Interface mutations in an antibody Fv designed against a catechol 2,3-dioxygenase-like enzyme

The surface covered by the binder was formed by a helix and the loop that follows it, bordered by a second helix and a strand. It belonged to a catechol 2,3-dioxygenase-like enzyme of the lactoylglutathione lyase family from Actinomycetes, and it offered a mixture of aliphatic side chains, charged groups and exposed backbone.

Target sequence: MNPQPRFTLAATTLDAPDAHELAQFYQGLLGWPMRKVEPGWVEIAPPDGSPGLSFQTEPLFARPRWPSTRSEQQMMMHLDIEVNDLSSAVEHALALGATVADFQPQDDVRVLFDPAGHPFCLFVRTGPSA

Starting antibody Fv: VH: QVQLVQSGAEVKKPGSSVKVSCKASGYTFSNHILSWVRQAPGQGLEYLGYILPIEDLQNYNEKFKGRVTITADKSTSTAYMELSSLRSEDTAVYYCARLLPNTDDEENRAVWGQGTMVTVSS VL: DVVMTQSPLSLPVTLGQPASISCRSSQSLLLNGSNTRLNWFQQRPGQSPRRLIYKASNRDSGVPDRFSGSGSGTDFTLKISRVEAEDVGVYYCMQSIQLRPTFGQGTKLEIK

The two are predicted to dock like this:
Amino acid sequence: MNPQPRFTLAATTLDAPDAHELAQFYQGLLGWPMRKVEPGWVEIAPPDGSPGLSFQTEPLFARPRWPSTRSEQQMMMHLDIEVNDLSSAVEHALALGATVADFQPQDDVRVLFDPAGHPFCLFVRTGPSA
Amino acid sequence: QVQLVQSGAEVKKPGSSVKVSCKASGYTFSNHILSWVRQAPGQGLEYLGYILPIEDLQNYNEKFKGRVTITADKSTSTAYMELSSLRSEDTAVYYCARLLPNTDDEENRAVWGQGTMVTVSS
Amino acid sequence: DVVMTQSPLSLPVTLGQPASISCRSSQSLLLNGSNTRLNWFQQRPGQSPRRLIYKASNRDSGVPDRFSGSGSGTDFTLKISRVEAEDVGVYYCMQSIQLRPTFGQGTKLEIK
């Protein structure tokens, strides 16, 4: 049998004006310990070893605009974070330095901006079992 | 431009309740924390609580111990503060204010209503 | 709750002279990195409060450059380089590190 290449997603990396500041926000939000802290680079991950988040200082960072426009920096990607209660999760995120986006397209999702301006979504599962 | 316009002055007897309204314009009312603050004559500012209308989420200063109720009507962009079991010590000017903008940028300027005098006297 | 302590509580000044108001917090107001959640408000006689300074040192739009804020951690200062008659009023510091903020007692600035 021919060996096949193996791929494992190690992390998703977010750019920021200051990697340490943004990592502290997501550490507070997700409760994940820091695995590596270097100048301009921080890694956080769940204790169980599943893929985490990395943060990279980008000197030319520009805040993304959402909803998108033709001429401004687009978000490109965003995090979807499931929570157990939307209202308390939003309050917690605000305490950590997030903001609520002006445009909210869905009732069971809240779009927020992290302190660097990345859009992200908090959501609850919908339906009878929620 | 962002504006907060409050209801008029009120004279109340001890033991009654007062409900002050605050109509917002010039911003997305439902998505911002709106605060209530009071100031007794010659005294400093005292925080009562807030509402985040999109979540219908309130947070109250413990000092008021179930006497304060903050609500919002998103369809009219109007917040309300009700204070019950009034005492003479509740005589104050009551303000609504946007103190905690959604962003840390200067563009999210703090805004105060004009204030509503509530006088509690027998 | 975060306790905010101002000094002095009364500040008589001569027109054209500098003024300085101190504010201390019972805990650090640094949220993350350089984001310090300290605000200064001015309340002129008979008016609603107006924000002067956010993030400890940033002037709001339309605030004269004679107003400056400084400090970090738990100790903060509002300075007026040359007091003018229109500066009469009460000045409050306010922490916004928590969603339910708290205010200092206020400093009444008056002309001698």

All structures and changes in binding described here came from computation rather than experiment. Residues were numbered sequentially along each chain, not by an antibody scheme; binder residues are marked VH or VL, and unmarked residues belong to the target. Each variant was built on and compared with the reference, the best design up to that point, which was initially the starting Fv.

Variant 1 combined VH Tyr50Thr in CDR-H2 with VH Thr103Ile in CDR-H3, and its predicted affinity was far lower. In the reference, VH Tyr50 hydrogen-bonded to Glu91 and VH Thr103 rested against Thr99. The variant could not be placed reliably on the target, so its contacts were unknown. Threonine was probably too short to fill the space of the aromatic ring, although either mutation could have caused the loss.

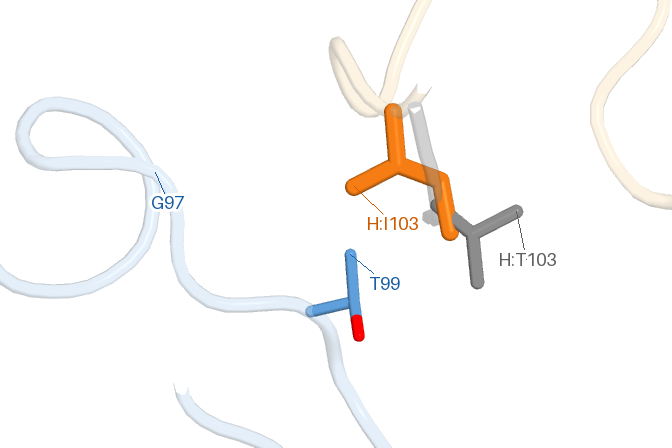
VH Thr103Ile laid onto the reference pose near Gly97 and Thr99, with the old side chain in gray, the new one in orange and target residues in blue. Throughout, dashed lines are the polar contacts of just the one model drawn; the discussion ignores those that don't recur across predictions.

Variant 2 introduced VL Leu31Trp, VL Asn32His and VL Arg37Leu into CDR-L1, and predicted affinity was again much lower. VL Leu31 had packed against Leu96, while VL Asn32 had grazed Glu21, Gln24, Leu96 and Pro115, and VL Arg37 had just reached Gly97. No dependable binding orientation emerged. The bulky indole may have overfilled a site suited to leucine, but its effect was not isolated.

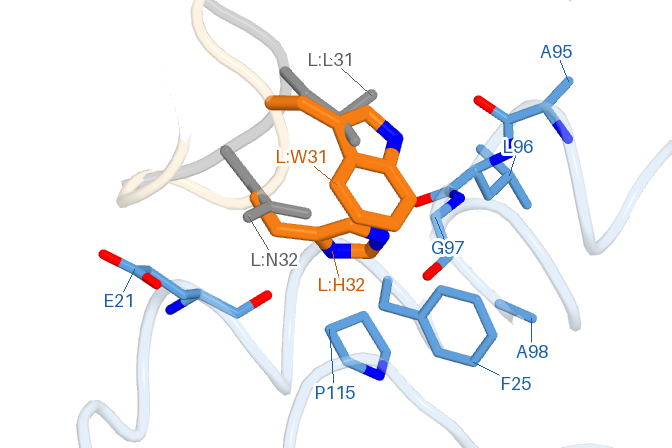
VL Asn32His and VL Leu31Trp laid onto the reference pose near Glu21, Phe25, Leu96 and Pro115.

The single CDR-H1 mutation VH Asn31Phe gave variant 3 a far lower predicted affinity. The asparagine had lain against Val100 and hydrogen-bonded to the backbone of Ala101 and Asp102. A small amide suits exposed peptide groups, whereas a phenyl ring needs more room and cannot make the same bonds. That mismatch was the likely cause, though the modelled complex was too uncertain to confirm it.

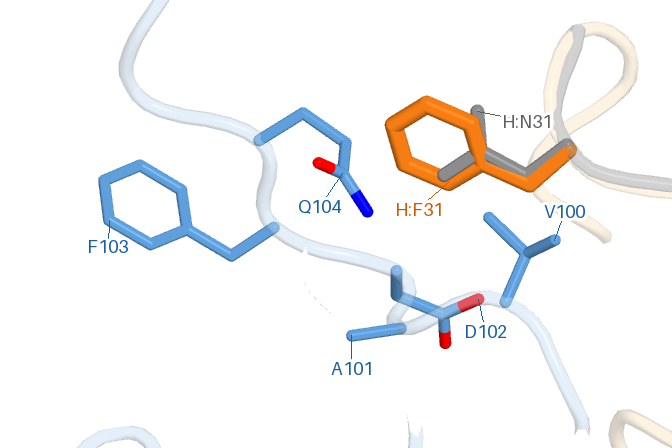
VH Asn31Phe laid onto the reference pose beside the target loop from Val100 to Gln104.

In variant 4, VH Tyr50Trp, VH Leu52Phe and VH Asn102Tyr together lowered predicted affinity sharply. Previously, VH Tyr50 had bonded to Glu91, nearby VH Leu52 had lightly touched Val90 and Leu94, and VH Asn102 in CDR-H3 had made no persistent contact. All three replacements were larger, and crowding between CDR-H2 and the target helix was one possible reason that no reliable complex was obtained.

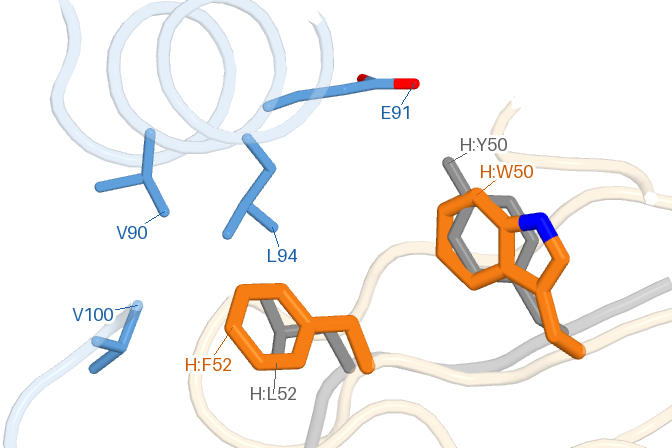
VH Leu52Phe and VH Tyr50Trp with Val90, Glu91, Leu94 and Val100.

Variant 5 paired VH Asn31Lys with VH Ile54Tyr and also had a much lower predicted affinity. The mutations removed the backbone-binding amide from CDR-H1 and a compact CDR-H2 side chain that had packed against Gln104 and Arg110. The new contacts could not be assigned with confidence. The result agreed with variant 3 in suggesting a need for VH Asn31, although the tyrosine may have contributed.

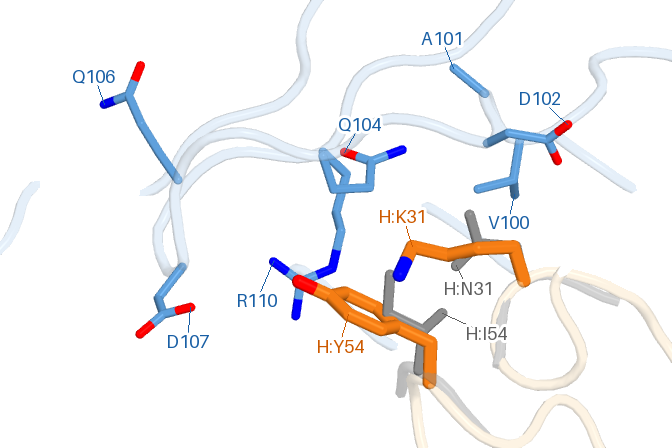
VH Asn31Lys and VH Ile54Tyr with Val100, Ala101, Asp102, Gln104 and Arg110.

With VH Thr28Ile and VL Ile97Met, variant 6 left predicted affinity essentially unchanged. VH Ile28 in CDR-H1 lay against Asp102, as the threonine had. In CDR-L3, VL Met97 gave up a marginal contact with Ala95. The main interactions appeared little affected, and neither mutation was kept.

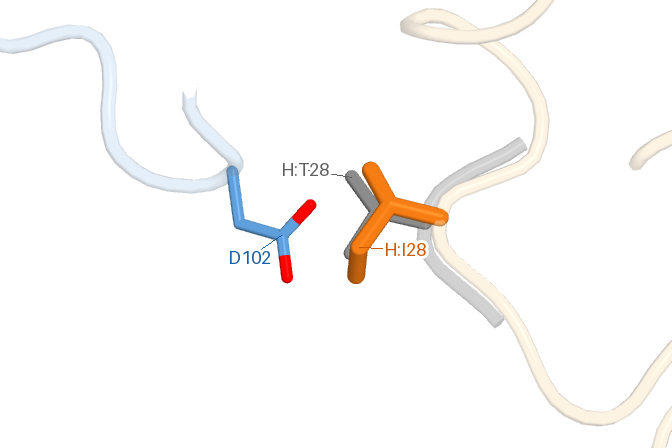
VH Thr28Ile beside Asp102.

Variant 7 carried VH Thr28Ala alone, and its predicted affinity was higher. Alanine packed against Asp102 just as threonine and isoleucine had, so the contacts did not explain the gain. They did suggest that a methyl group was enough here and that the hydroxyl was dispensable. This variant became the reference.

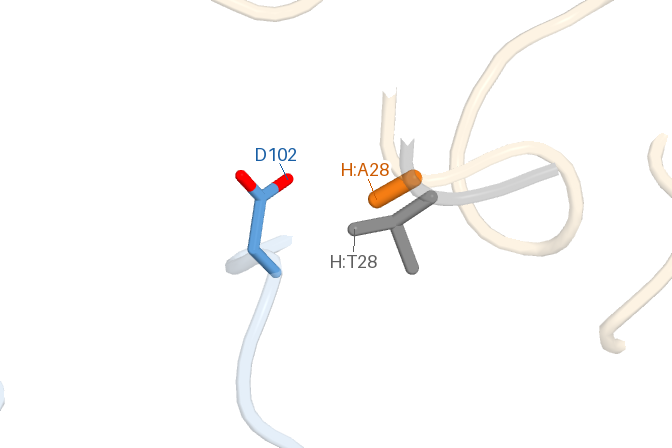
VH Thr28Ala beside Asp102.

Variant 8 added VH Leu57Val, VL Asn32Ser and VL Gly33Asn, with no appreciable change in predicted affinity. The shorter VH Val57 in CDR-H2 still reached Glu91 but no longer Ser87. In the reference, VL Asn32 hydrogen-bonded to the Leu96 backbone; VL Ser32 instead bonded to Glu21 and lay against Gln24. The backbone hydrogen bond from VL position 33 moved from Gln24 to Glu21. These exchanges may have roughly cancelled, and the mutations were not carried forward.

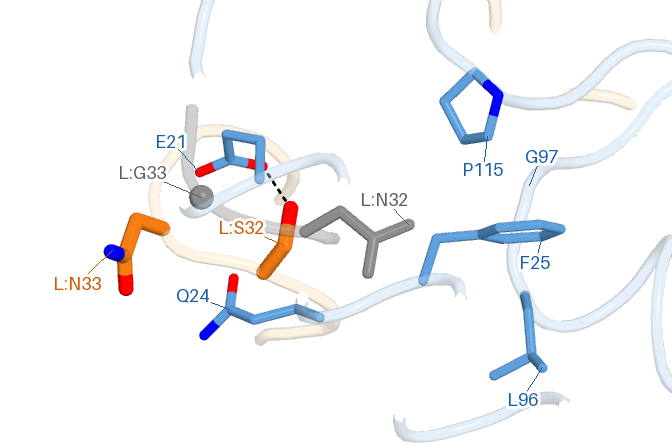
VL Asn32Ser and VL Gly33Asn with Glu21, Gln24, Phe25 and Leu96.

The CDR-H2 mutation VH Glu55Tyr lowered predicted affinity in variant 9. The glutamate had formed a salt bridge with Arg110, hydrogen-bonded to Ser87 through both side chain and backbone, and packed against Val90. Tyrosine contacted Val90, Val100, Gln104 and Arg110 and hydrogen-bonded to Gln104, but the salt bridge and the Ser87 bonds were gone. In CDR-H1, VH Ala28 left Asp102, and VH Asn31 exchanged its bonds to the target backbone for one to the Asp102 side chain. The added packing apparently could not make up for the lost charge pair and the disturbed neighboring loop.

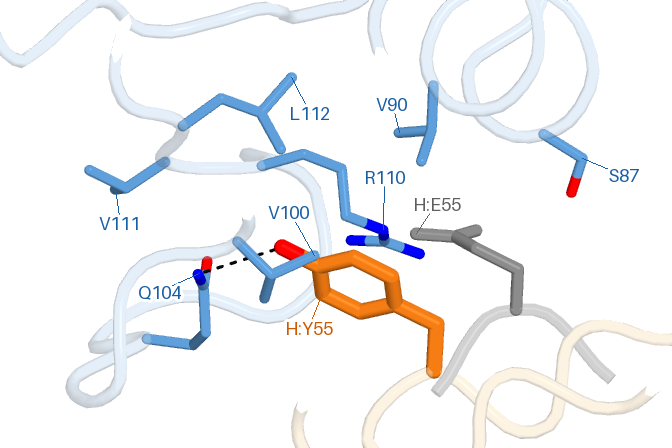
VH Glu55Tyr with Ser87, Val90, Val100, Gln104 and Arg110.

For variant 10, which combined VH Ile33Leu, VH Gln58Arg and VH Glu107Arg, predicted affinity was higher. VH Glu107 in CDR-H3 had held a negative charge close to Asp102, and arginine removed that pairing without making a steady contact in this model. VH Leu33 in CDR-H1 lost the isoleucine's faint contact with Leu94, and VH position 58 in CDR-H2 engaged the target neither before nor after. Relief of charge repulsion was a plausible explanation, but no variant tested it alone. All three mutations entered the reference.

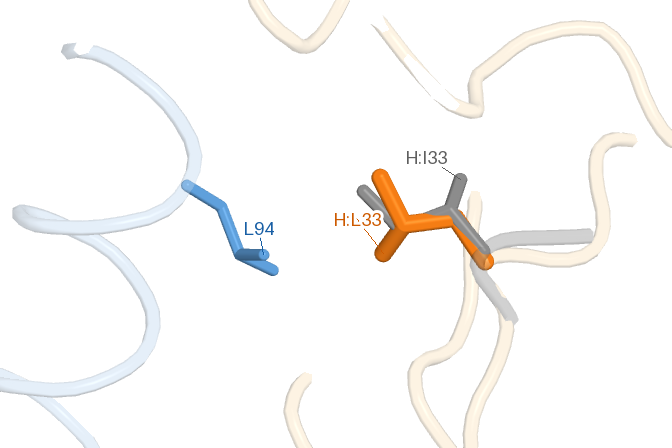
VH Ile33Leu beside Leu94.

Variant 11 contained VH Leu52Ile, VH Ile54Pro and VL Gly33Asn, and its predicted affinity was far lower. Of the replaced residues, only VH Ile54 had packed firmly, against Gln104 and Arg110; VH Leu52 had skimmed Val90 and Leu94, and VL Gly33 had skimmed Glu21 and Gln24. The variant had no well-defined placement. Because VL Gly33Asn had been tolerated in variant 8, the CDR-H2 mutations were the likelier cause, perhaps through the restriction that proline places on a loop backbone.

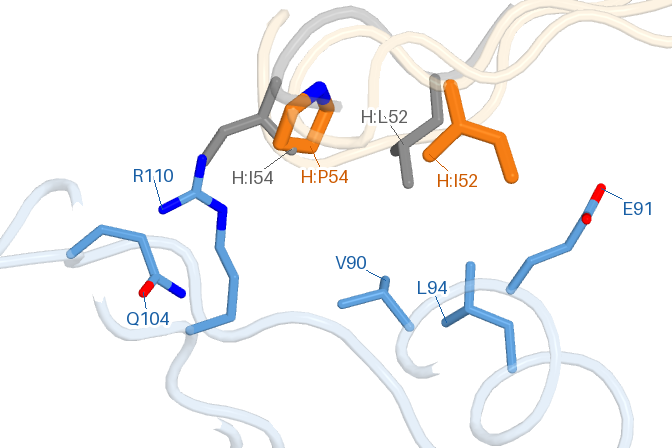
VH Leu52Ile and VH Ile54Pro laid onto the reference pose near Val90, Leu94, Gln104 and Arg110.

VH Ile54His, VH Thr103Gln and VL Gly33Tyr gave variant 12 a much lower predicted affinity. The mutations replaced the aliphatic group against Gln104 and Arg110, along with residues that lightly touched Thr99, Glu21 and Gln24. No trustworthy new contacts could be identified. Tyrosine, proline and histidine at VH position 54 had each now accompanied a large loss, suggesting a preference for isoleucine, though always alongside other mutations.

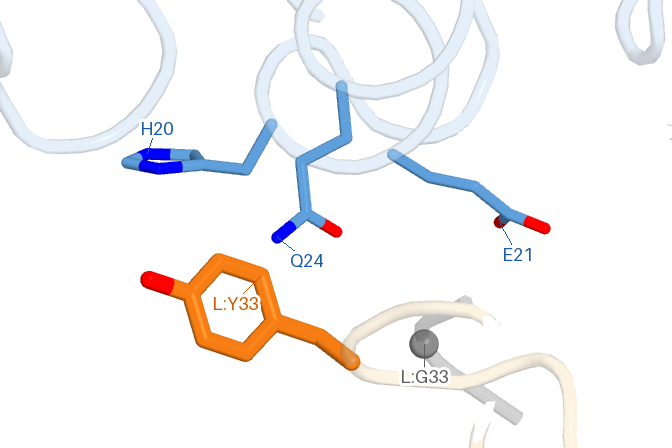
VL Gly33Tyr with His20, Glu21 and Gln24.

Variant 13 placed VH Tyr50Lys and VH Asn59Arg in CDR-H2, and predicted affinity fell steeply. Where the tyrosine had hydrogen-bonded to Glu91 and the asparagine had scarcely reached it, both new side chains formed salt bridges with it, and VH Arg59 also bonded to Ser88. However, the Fv shifted on the target. VH Ala28 lost contact with Asp102, VH Asn31 traded its bond to the Asp102 backbone for others, and VH Glu55 no longer packed against Arg110. The new charge pairs seemed to come at the expense of the fit elsewhere.

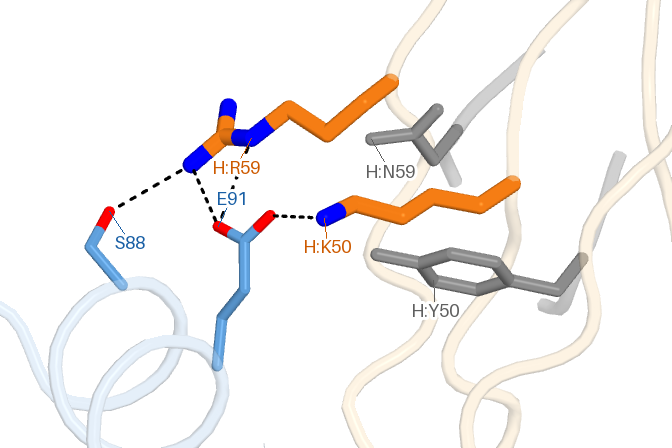
VH Asn59Arg and VH Tyr50Lys with Ser88 and Glu91.

Variant 14 paired VH Tyr50Phe with VL Asn32Tyr, and predicted affinity was higher. VH Phe50 kept the ring but lost the hydrogen bond to Glu91, which was evidently not essential. VL Asn32 had made only glancing contacts in the reference, whereas VL Tyr32 packed against Gln24, Phe25 and Leu96 and hydrogen-bonded to the Leu96 backbone. A ring bearing a hydroxyl plausibly suited this mix of nonpolar surface and exposed peptide, although the two mutations were not separated. Elsewhere, VH Arg107 gained contact with Phe113 and VL Arg37 bonded to the Ala95 backbone, while CDR-H2 loosened its hold on Ser87. Both mutations were carried forward.

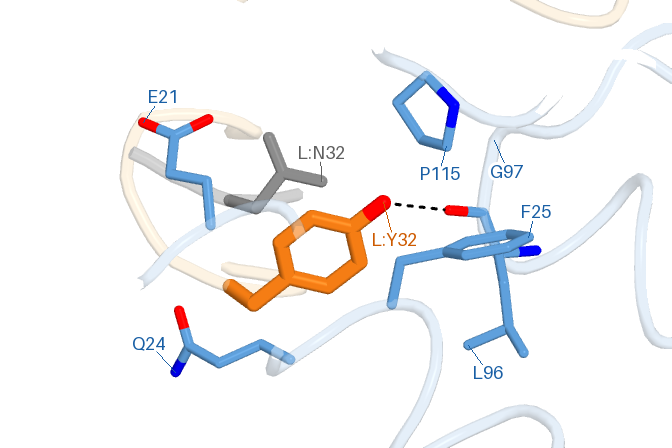
VL Asn32Tyr with Glu21, Gln24, Phe25, Leu96 and Pro115.

In variant 15, VH Phe50Asn and VL Leu99Trp made predicted affinity far lower. VH Asn50 lacked even the ring's light contact with Glu91. In CDR-L3, VL Leu99 had packed against Leu94, but the tryptophan lay against Glu91 instead. VH Leu33, which reached Leu94 in the current reference, also lost that contact, and VH His32 and VH Arg107 lost contacts with Asp102 and Phe113, respectively. Poorer hydrophobic coverage of Leu94 may have outweighed new hydrogen bonds to Ser87 and Glu91.

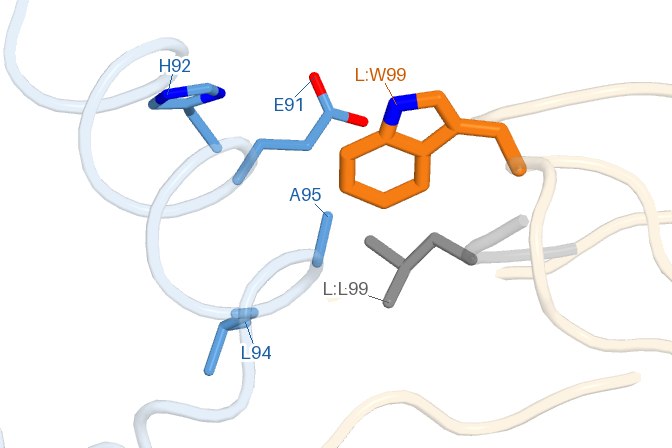
VL Leu99Trp with Glu91, His92, Leu94 and Ala95.

Variant 16 carried VH His32Tyr and VH Asn108Gln, and predicted affinity stayed about the same. VH Tyr32 in CDR-H1 preserved the histidine's hydrogen bond to Asp102, and VH Gln108 in CDR-H3 grazed Thr99 as the asparagine had. VH Arg107 lost the Asp102 salt bridge and Phe113 contact it made in the reference and approached the like-charged Arg65, for which no net cost was apparent. The reference was retained.

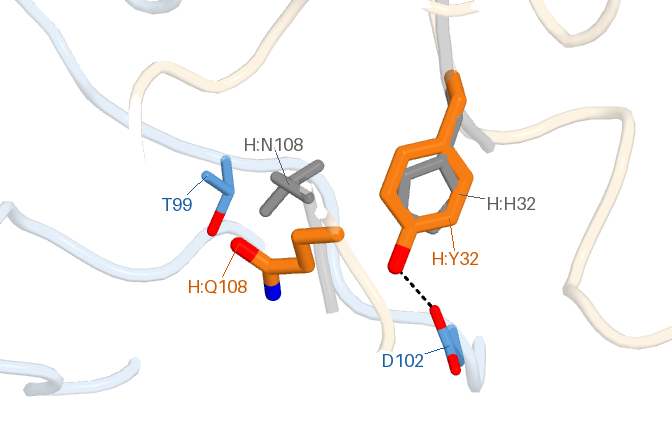
VH His32Tyr and VH Asn108Gln with Thr99 and Asp102.

The best design overall was variant 14, which had a confidently modelled interface and a far higher predicted affinity than the starting Fv. It carried VH Thr28Ala, VH Ile33Leu, VH Tyr50Phe, VH Gln58Arg, VH Glu107Arg and VL Asn32Tyr.

Final design: VH: QVQLVQSGAEVKKPGSSVKVSCKASGYAFSNHLLSWVRQAPGQGLEYLGFILPIEDLRNYNEKFKGRVTITADKSTSTAYMELSSLRSEDTAVYYCARLLPNTDDERNRAVWGQGTMVTVSS VL: DVVMTQSPLSLPVTLGQPASISCRSSQSLLLYGSNTRLNWFQQRPGQSPRRLIYKASNRDSGVPDRFSGSGSGTDFTLKISRVEAEDVGVYYCMQSIQLRPTFGQGTKLEIK

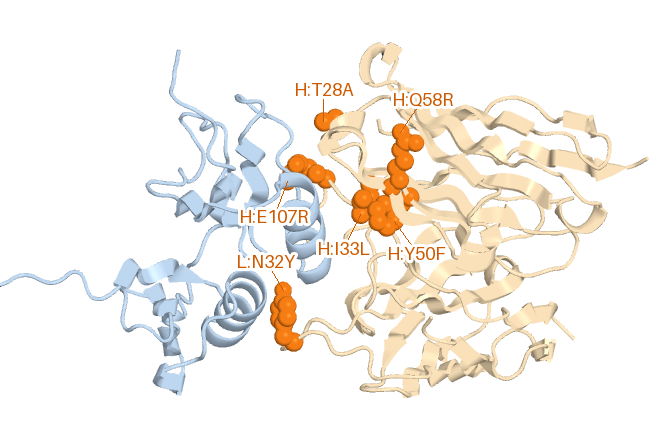
The whole final complex, with the target in pale blue, the binder in pale orange and side chains that differ from the start as orange spheres.

Along the target loop from Val100 to Asp102, the predictions favored a small alanine at VH 28, a backbone-binding asparagine at VH 31 and a hydrogen-bonding ring at VH 32. They also favored complementary charges, with VH Glu55 facing Arg110, VH Arg107 facing Asp102 and the unvaried VH Asp105 facing Arg63. Medium-sized aliphatic residues supplied much of the packing: VH Ile54 against Gln104 and Arg110, VH Leu33 and VL Leu99 against Leu94, and VL Leu31 against Leu96. The preferred aromatics were tyrosine at VL 32, beside Phe25 and Leu96, and a single six-membered ring at VH 50, although evidence for the packing and aromatic positions came from combined mutations. The predictions argued against replacing VH Asn31, VH Ile54 or VH Glu55, placing an acidic residue near Asp102, introducing tryptophan along the helix from Glu91 to Leu96, and adding salt bridges to Glu91 that displaced the rest of the interface.